# Fitting a minibinder to a rubrerythrin-domain protein

The binder covers a helical surface of mixed aromatic, aliphatic and charged side chains on a rubrerythrin diiron-binding domain-containing protein from unclassified Anaerolineae. Every structure and binding effect here is computed rather than measured.

Target sequence: MAFLEAADIVDLAMQLEKNGEAFYRAAAKKAASSEIQSLFEDLADQEVKHYAVFSKLREDTRHRVLMSNEEWDWYVGYLNATVDSALFKGPDKALAAAEQVADEKEAVRMAIGFEKETLLFFYDMRDMVPAPDRSFVDKVVAEEKSHIRRLAGFL

Starting minibinder, 68 residues: QNLSPEQKKALEEAEKLKEEFDKKFEELLEGEGTDEQYEEVRKIIFEIFSIFMKYNLDPSDMPKMLFQ

Modelled complex:
Amino acid sequence: MAFLEAADIVDLAMQLEKNGEAFYRAAAKKAASSEIQSLFEDLADQEVKHYAVFSKLREDTRHRVLMSNEEWDWYVGYLNATVDSALFKGPDKALAAAEQVADEKEAVRMAIGFEKETLLFFYDMRDMVPAPDRSFVDKVVAEEKSHIRRLAGFL
Amino acid sequence: QNLSPEQKKALEEAEKLKEEFDKKFEELLEGEGTDEQYEEVRKIIFEIFSIFMKYNLDPSDMPKMLFQ
């Protein structure tokens, strides 16, 4: 019998931040305008900071059981339906996504989709971490909203 | 598309919910982002997911529909 722990969700969040960093670094290299290039590099740097936040939270989530096998199967299906599978499948898929965009505006649109997916995922996390840690997740959620607004400014 | 009539109707329903999702998500992004606003958006996504599961549509198509 398998079960999902809060640490498993935090590990997923850490992987998403690594994949997001990889996407933004690759997209920055392809960006034609210096403004979009600079934005992508700044967003990549913020993903690194978010990774560090989640890494520290991970210690508080050890052995915290969240859900049964049945609940886990449903939740995995829900996640697959609400997040870009390329970014959840690993950094190779995130890099491939960045390589396949036709131009920097397409990269910005893909990034907005990514940020919306992760925003909703991080909001779900608020209920999965211990209550004292919730404010750190809230800050990441607020920063992901800011990413979306900044990206939308270039469309 | 080689979708059944039932599947095509289900996709039409999902697309109407996607329009509601877009509106509510934009409100969430422009405003404070209250718990109520996040829950409202999450419920719409769950409804769309439930339609996909009920009618055997491929849920891996949902992220593109929702976020592009």
């Amino acid at each position: 019998m398998a079960f999902l722990e809060a640490a498993d969700i935090v590990d997923l969040a850490m992987q998403l931040e690594k994949n997001g960093e990889a996407f933004y670094r690759a997209a920055a290299k392809k960006a034609a305008s210096s403004e979009i290039q600079s934005l992508f590099e700044d967003l990549a740097d913020q993903e690194v900071k978010h990774y560090a936040v989640f890494s520290k939270l991970r210690e508080d989530t050890r052995h915290r059981v969240l859900m049964s096998n049945e609940e886990w199967d449903w939740y995995v299906g829900y996640l697959n339906a609400t997040v870009d599978s390329a970014l959840f499948k690993g950094p190779d898929k995130a890099l491939a996504a960045a390589e396949q965009v036709a131009d920097e505006k397409e990269a910005v649109r893909m990034a907005i989709g990514f940020e919306k997916e992760t925003l909703l995922f991080f909001y779900d996390m608020r209920d999965m971490v211990p209550a004292p840690d919730r404010s750190f997740v809230d800050k990441v959620v607020a920063e992901e909203k800011s990413h979306i607004r900044r990206l939308a400014g270039f469309l | 598309q080689n979708l059944s009539p039932e599947q095509k109707k289900a996709l039409e329903e999902a697309e109407k919910l996607k329009e509601e999702f877009d509106k509510k998500f934009e409100e969430l992004l422009e405003g404070e982002g209250t718990d109520e606003q996040y829950e409202e958006v999450r419920k719409i996504i769950f409804e769309i997911f439930s339609i996909f599961m009920k009618y055997n549509l491929d849920p891996s198509d949902m992220p593109k529909m929702l976020f592009q």

Mutations are always in the binder, and each design is built on, and compared with, the best design so far.

## D35N and Y38I

Problem: Classify the D35N/Y38I design as affinity-enhancing, affinity-reducing or neutral.

Solution: Predicted neutral, so the starting design stays. On helix 2, N35 gives up the salt bridge to target R126, while I38 keeps target Y123 but loses L120. New contacts from binder R42 and I45 may compensate.

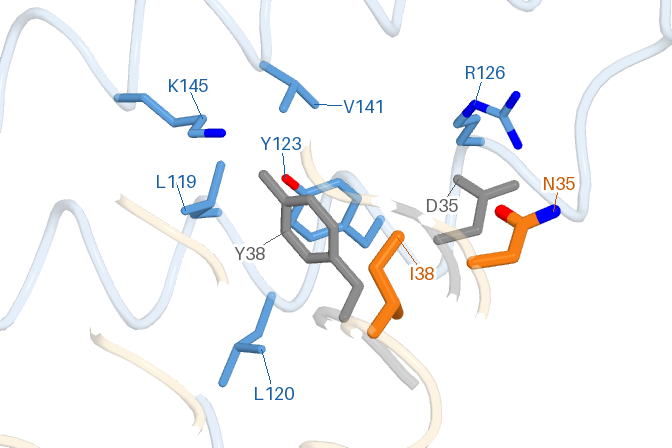
Y38I and D35N, old side chains gray and new orange, with target L120, Y123 and R126 in blue. Only one of the repeated predictions is pictured each time, with dashes for its possible hydrogen bonds; the description keeps to bonds found in a majority of the models.

## D35Y and F49E

Problem: Are D35Y and F49E tolerated without loss of affinity?

Solution: Yes, predicted affinity is about unchanged; neither is kept. The bridge to target R126 goes, and helix 2's E49 retains only target A81, where phenylalanine also covered W74, G77 and Y78. These losses leave the tie unexplained.

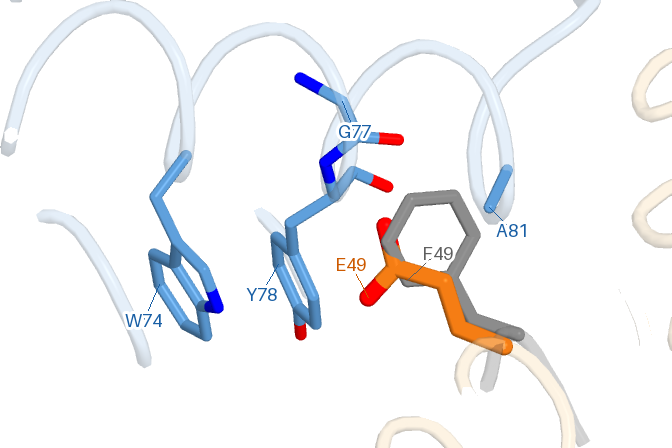
F49E beside target W74, G77, Y78 and A81.

## F21I and Y38V

Problem: Can F21I/Y38V out-bind the starting design?

Solution: No, it is predicted to fall short. Both original rings lie against target L120, F21 only marginally. Smaller side chains may cover it poorly, but no reliable pose emerges to check this.

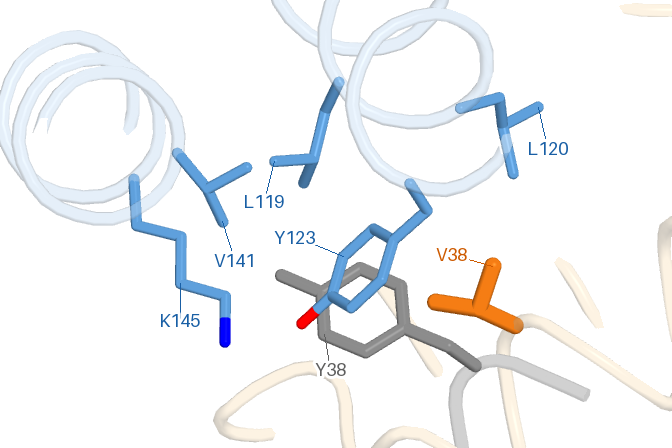
Y38V with target L119, L120 and Y123.

## F25L and L29I

Problem: Would F25L with L29I make a stronger or weaker binder?

Solution: Stronger, by prediction, and both carry forward. On helix 1, L29 only grazed the target; I29 nestles against target K116, L119 and I148, its backbone hydrogen-bonding to R149. The smaller L25 still meets target K116. The pair probably fits this largely nonpolar patch better.

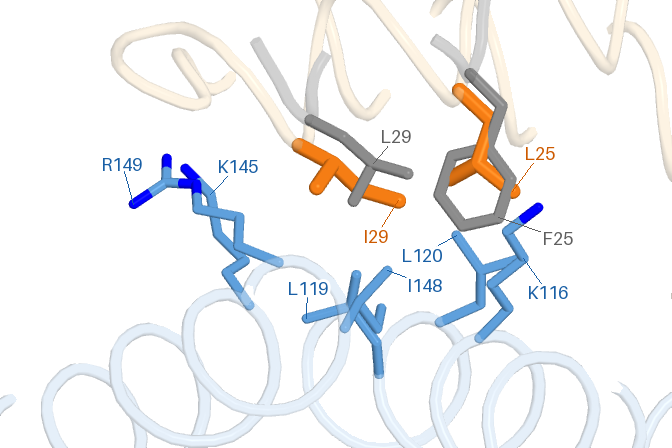
L29I and F25L among target K116, L119, L120 and I148.

## L28Y and I29L

Problem: Is L28Y/I29L affinity-enhancing, affinity-reducing or neutral?

Solution: Sharply affinity-reducing in the prediction. Previously, L28 lay against target Y123 and I29 against target K116, L119 and I148. The new design cannot be placed reliably, so the cause stays open.

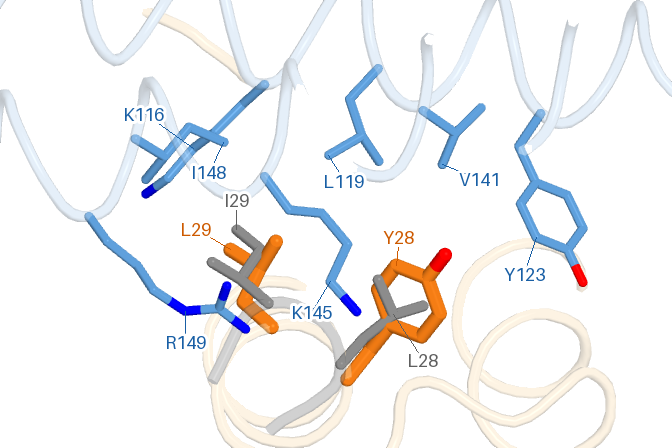
I29L and L28Y with target L119, Y123 and I148.

## F46K and P63I

Problem: Does affinity survive F46K and P63I?

Solution: Yes, and predicted affinity even improves, so both are kept. K46, on helix 2, holds target W74 and adds a salt bridge to E71. On helix 3, I63 keeps target A81 and T82 and trades D84 for Y78, a better partner for a hydrocarbon. Either mutation could supply the gain.

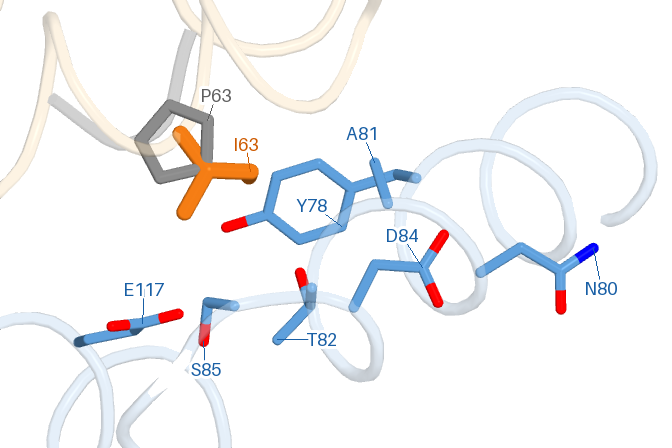
P63I near target Y78, A81, T82 and D84.

## I29Q and F67Y

Problem: Can I29Q/F67Y out-bind the best design so far?

Solution: No, its modelled binding falls far short. The pose changes: polar Q29 leaves target L119 and I148, and position 67, on helix 3, moves from target K116, E117 and L120 to N80 and A81. New hydrogen bonds apparently cannot replace the nonpolar packing.

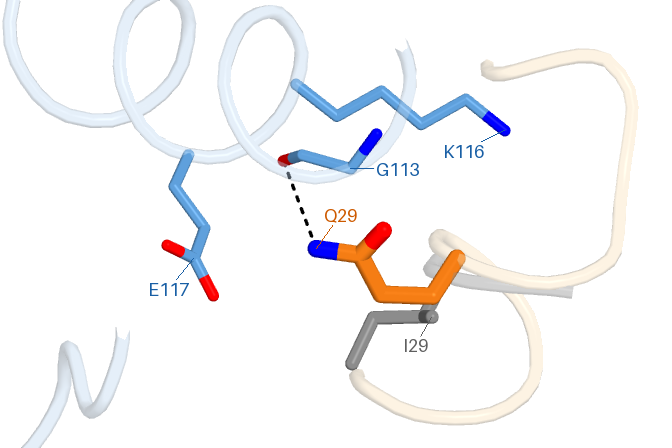
I29Q near target G113, K116 and E117, with the old binder overlaid on the new pose.

## L28F and F49Y

Problem: With L28F and F49Y, would you call the binder stronger or weaker?

Solution: Neither; predicted binding is comparable, and the pair is dropped. F28 spreads from target Y123 onto L119, while Y49 loses target Y78. Gains and losses may cancel.

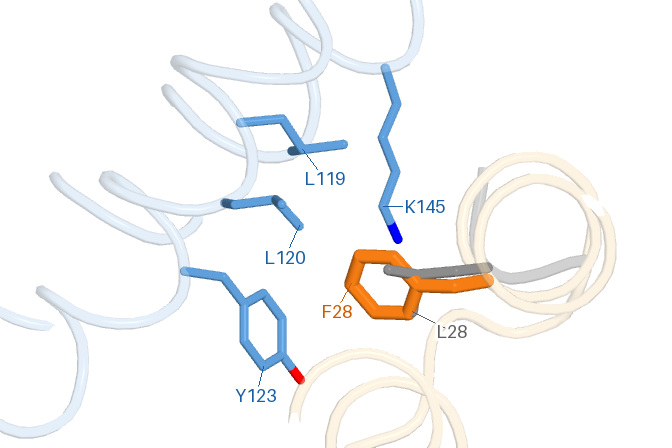
L28F beside target L119, Y123 and K145.

## F21I and K46H

Problem: Classify the effect of F21I/K46H on affinity.

Solution: Strongly affinity-reducing, as computed. The mutations remove a ring resting on target L120 and the lysine paired with target E71. No dependable pose results, as with the earlier F21I design, which casts suspicion on that mutation without isolating it.

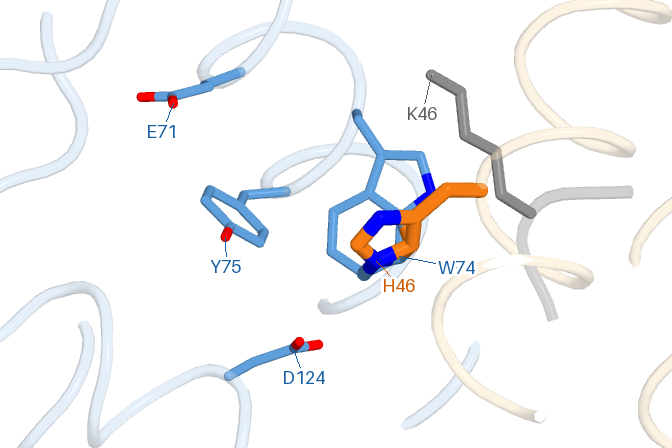
K46H with target E71 and W74.

## L28Y and D35E

Problem: Are L28Y and D35E tolerated?

Solution: No, predicted affinity drops. Y28 meets target L119, Y123 and K145, much as F28 did. E35 keeps its charge yet loses the bridge to target R126. Earlier designs lost that bridge and tied, so it is an incomplete explanation.

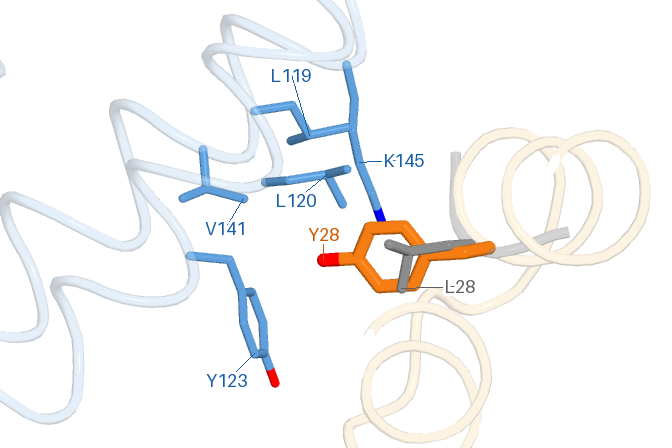
L28Y beside target L119, Y123 and K145.

## R42L and I63L

Problem: Can R42L/I63L beat the best design so far?

Solution: No, it is expected to bind more weakly. On helix 2, position 42 leaves target W74 for Y123 and D124, setting hydrocarbon against an acid. L63 keeps its predecessor's partners and adds target S85. Lost polar links, from binder Y38 to target D124 and binder K46 to target E71, may explain the decline.

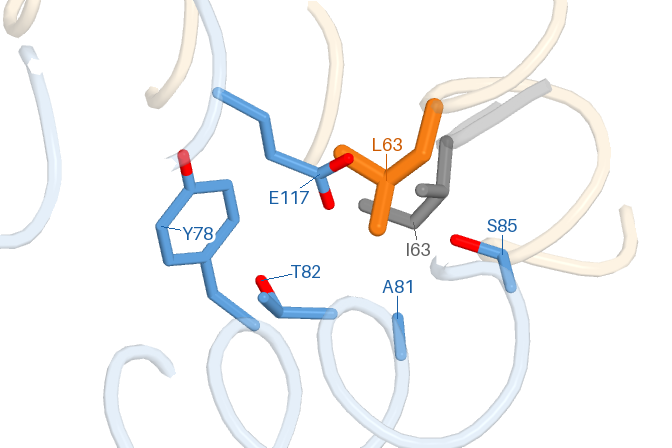
I63L among target Y78, A81, T82 and S85.

## I29N and F67Y

Problem: Would I29N with F67Y strengthen or weaken binding?

Solution: Weaken it greatly, by prediction. In an altered pose, N29 has only a backbone hydrogen bond to target K116, and Y67 moves to target A81 and D84. Again, more polar replacements abandon the original packing sites.

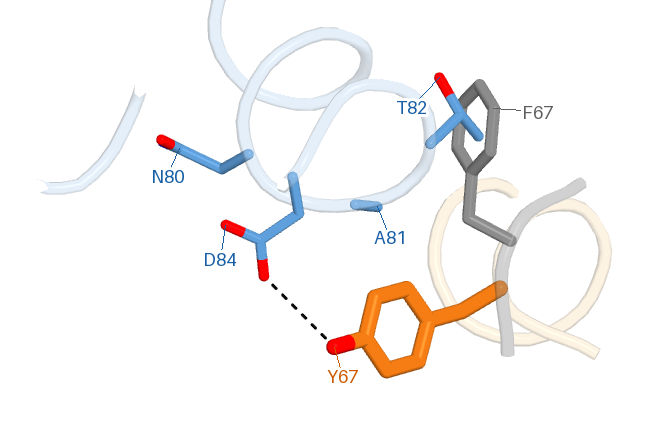
F67Y near target A81 and D84, with the old binder overlaid on the new pose.

## P59I and F67M

Problem: Does P59I/F67M enhance affinity, reduce it or leave it alone?

Solution: It reduces predicted affinity. Position 59, on helix 3, touches target A81 either way. M67 keeps target K116 and E117 but misses L120, which binder L25 and V41 also release. A flexible chain may fill this site less well than a ring.

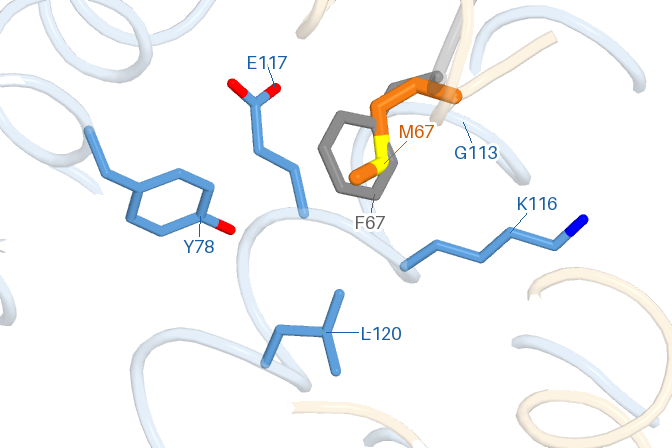
F67M beside target K116, E117 and L120.

## L25M and F67S

Problem: Can the binder take L25M and F67S without losing affinity?

Solution: No, the computed loss is large. M25 keeps target L120 but loses K116, and small, polar S67 makes no lasting contact. The missing ring is a likely cause, though not an isolated one.

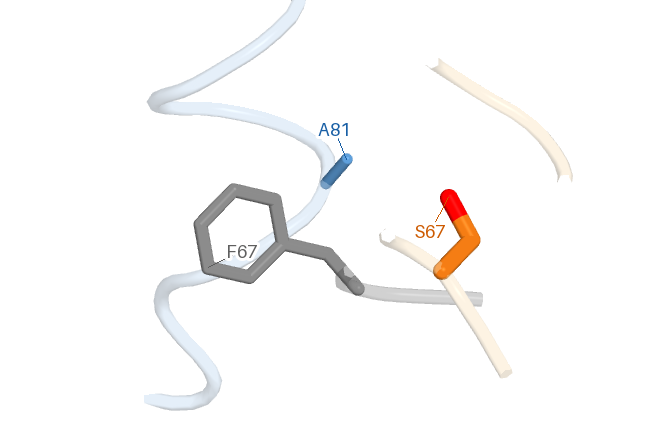
F67S and target A81, with the old binder overlaid on the new pose.

## L25Q and Y38F

Problem: Can L25Q/Y38F out-bind the best design so far?

Solution: No, it is predicted to trail badly. The pose shifts, with Q25 letting go of target K116 and L120 and F38 moving onto them. Without a hydroxyl, F38 also forfeits the hydrogen bond to target D124. Either loss could matter.

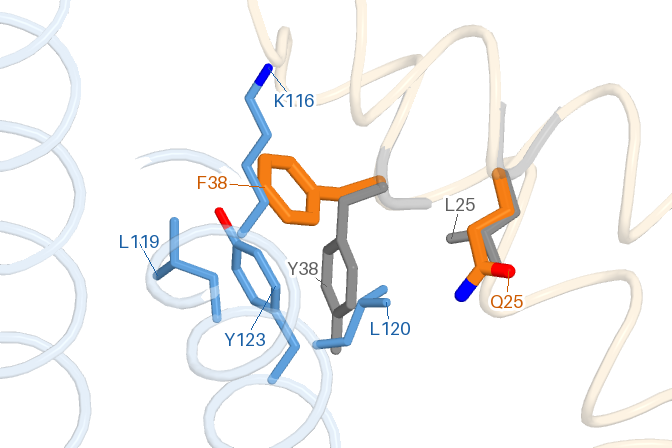
Y38F and L25Q near target K116, L120 and Y123, with the old binder overlaid on the new pose.

## G33R and F49L

Problem: Is G33R/F49L a stronger or weaker binder?

Solution: Weaker, as modelled. The loop glycine's backbone hydrogen bond to target Y123 gives way to arginine packing, bringing positive charge near target R126, probably repelling it. L49 keeps target W74 and Y78 but loses G77.

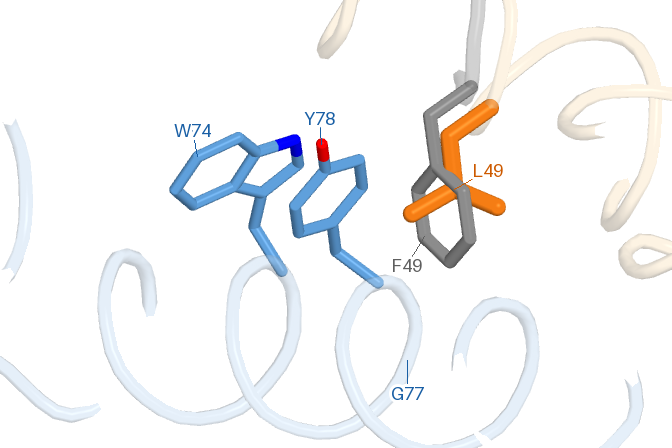
F49L beside target W74, G77 and Y78.

## E30M and S60R

Problem: Classify E30M/S60R as affinity-enhancing, affinity-reducing or neutral.

Solution: Affinity-enhancing in the prediction, and both carry forward. The old residues merely brushed the target. Now M30, on helix 1, lies against target R149, and R60, on helix 3, against target A81 and acidic D84, which suits its charge. Together they seem to widen the interface.

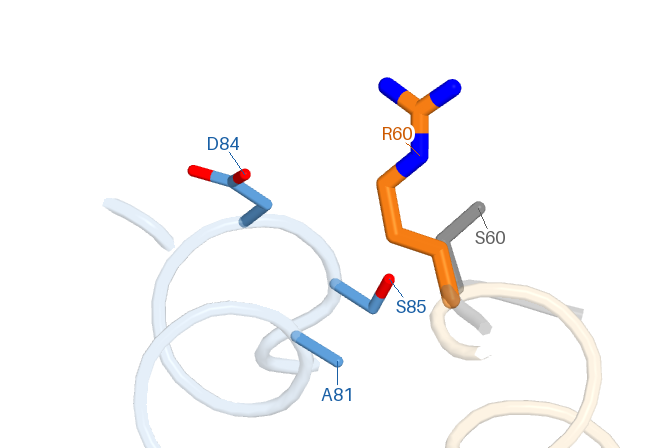
S60R near target A81, D84 and S85.

## R60Y and F67Y

Problem: Are R60Y and F67Y tolerated without loss of affinity?

Solution: No, predicted affinity falls steeply. Both keep their partners and add hydrogen bonds, Y60 to target D84 and Y67 to target Y78, so the contacts do not explain it. Every F67Y design fares badly, hinting that the hydroxyl is costly, although another mutation always accompanies it.

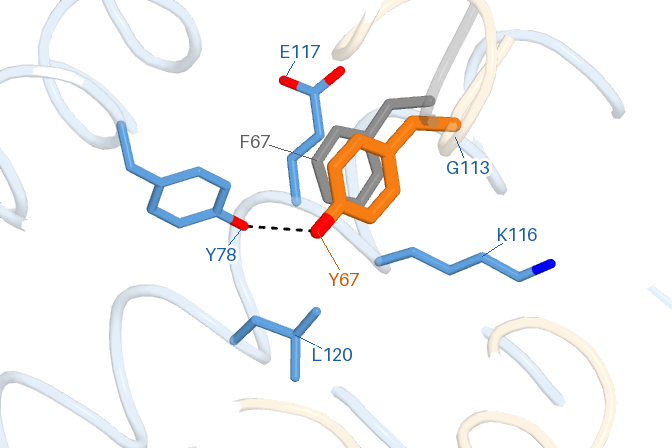
F67Y among target Y78, K116, E117 and L120.

## I29L and I63T

Problem: Can I29L/I63T out-bind the best design so far?

Solution: No, its expected binding is far weaker. L29 keeps target I148 but loses K116 and L119, suggesting that branching matters here. Smaller, polar T63 leaves target Y78 and A81 and scarcely reaches T82. Two patches loosen at once.

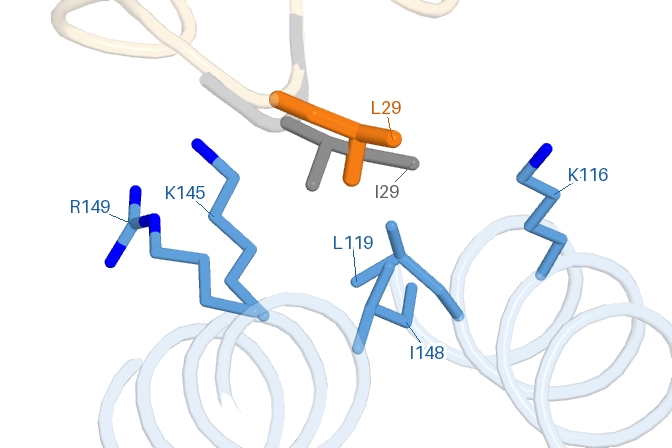
I29L beside target K116, L119 and I148.

## What this target wants

The best design overall carries F25L, L29I, E30M, F46K, S60R and P63I. It is predicted to bind far better than the start, with a confidently modelled interface.

Final sequence: QNLSPEQKKALEEAEKLKEEFDKKLEELIMGEGTDEQYEEVRKIIKEIFSIFMKYNLDPRDMIKMLFQ

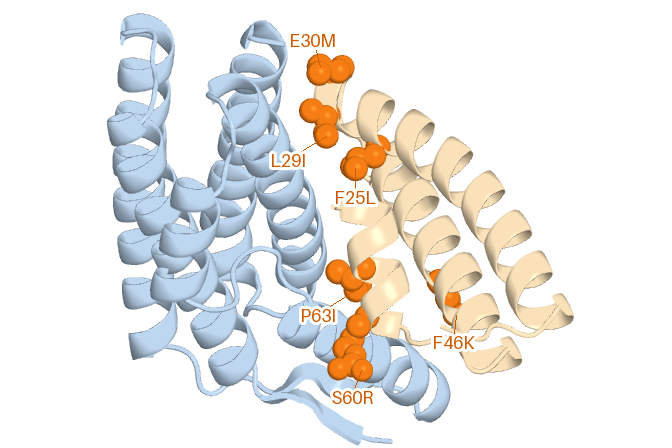
The final complex, target pale blue and binder pale orange, with mutated side chains as orange spheres.

The predictions, all from paired mutations, favor closely fitted nonpolar side chains over target K116, L119, L120 and I148: binder F21, L25, I29 and F67. On the patch spanning target W74 to T82, they favor binder I63, supported by K46 and the more permissive F49.

Around these, the favored design places binder Y38 and R42 at target D124, binder M30 along target R149, and binder R60 beside target D84. The salt bridge from binder D35 appears dispensable, at least in the starting design.

The predictions discourage polar residues at binder positions 25, 29 and 63, leucine at 29, tyrosine at 28, isoleucine at 21, positive charge near target R126, and every replacement tried for binder F67.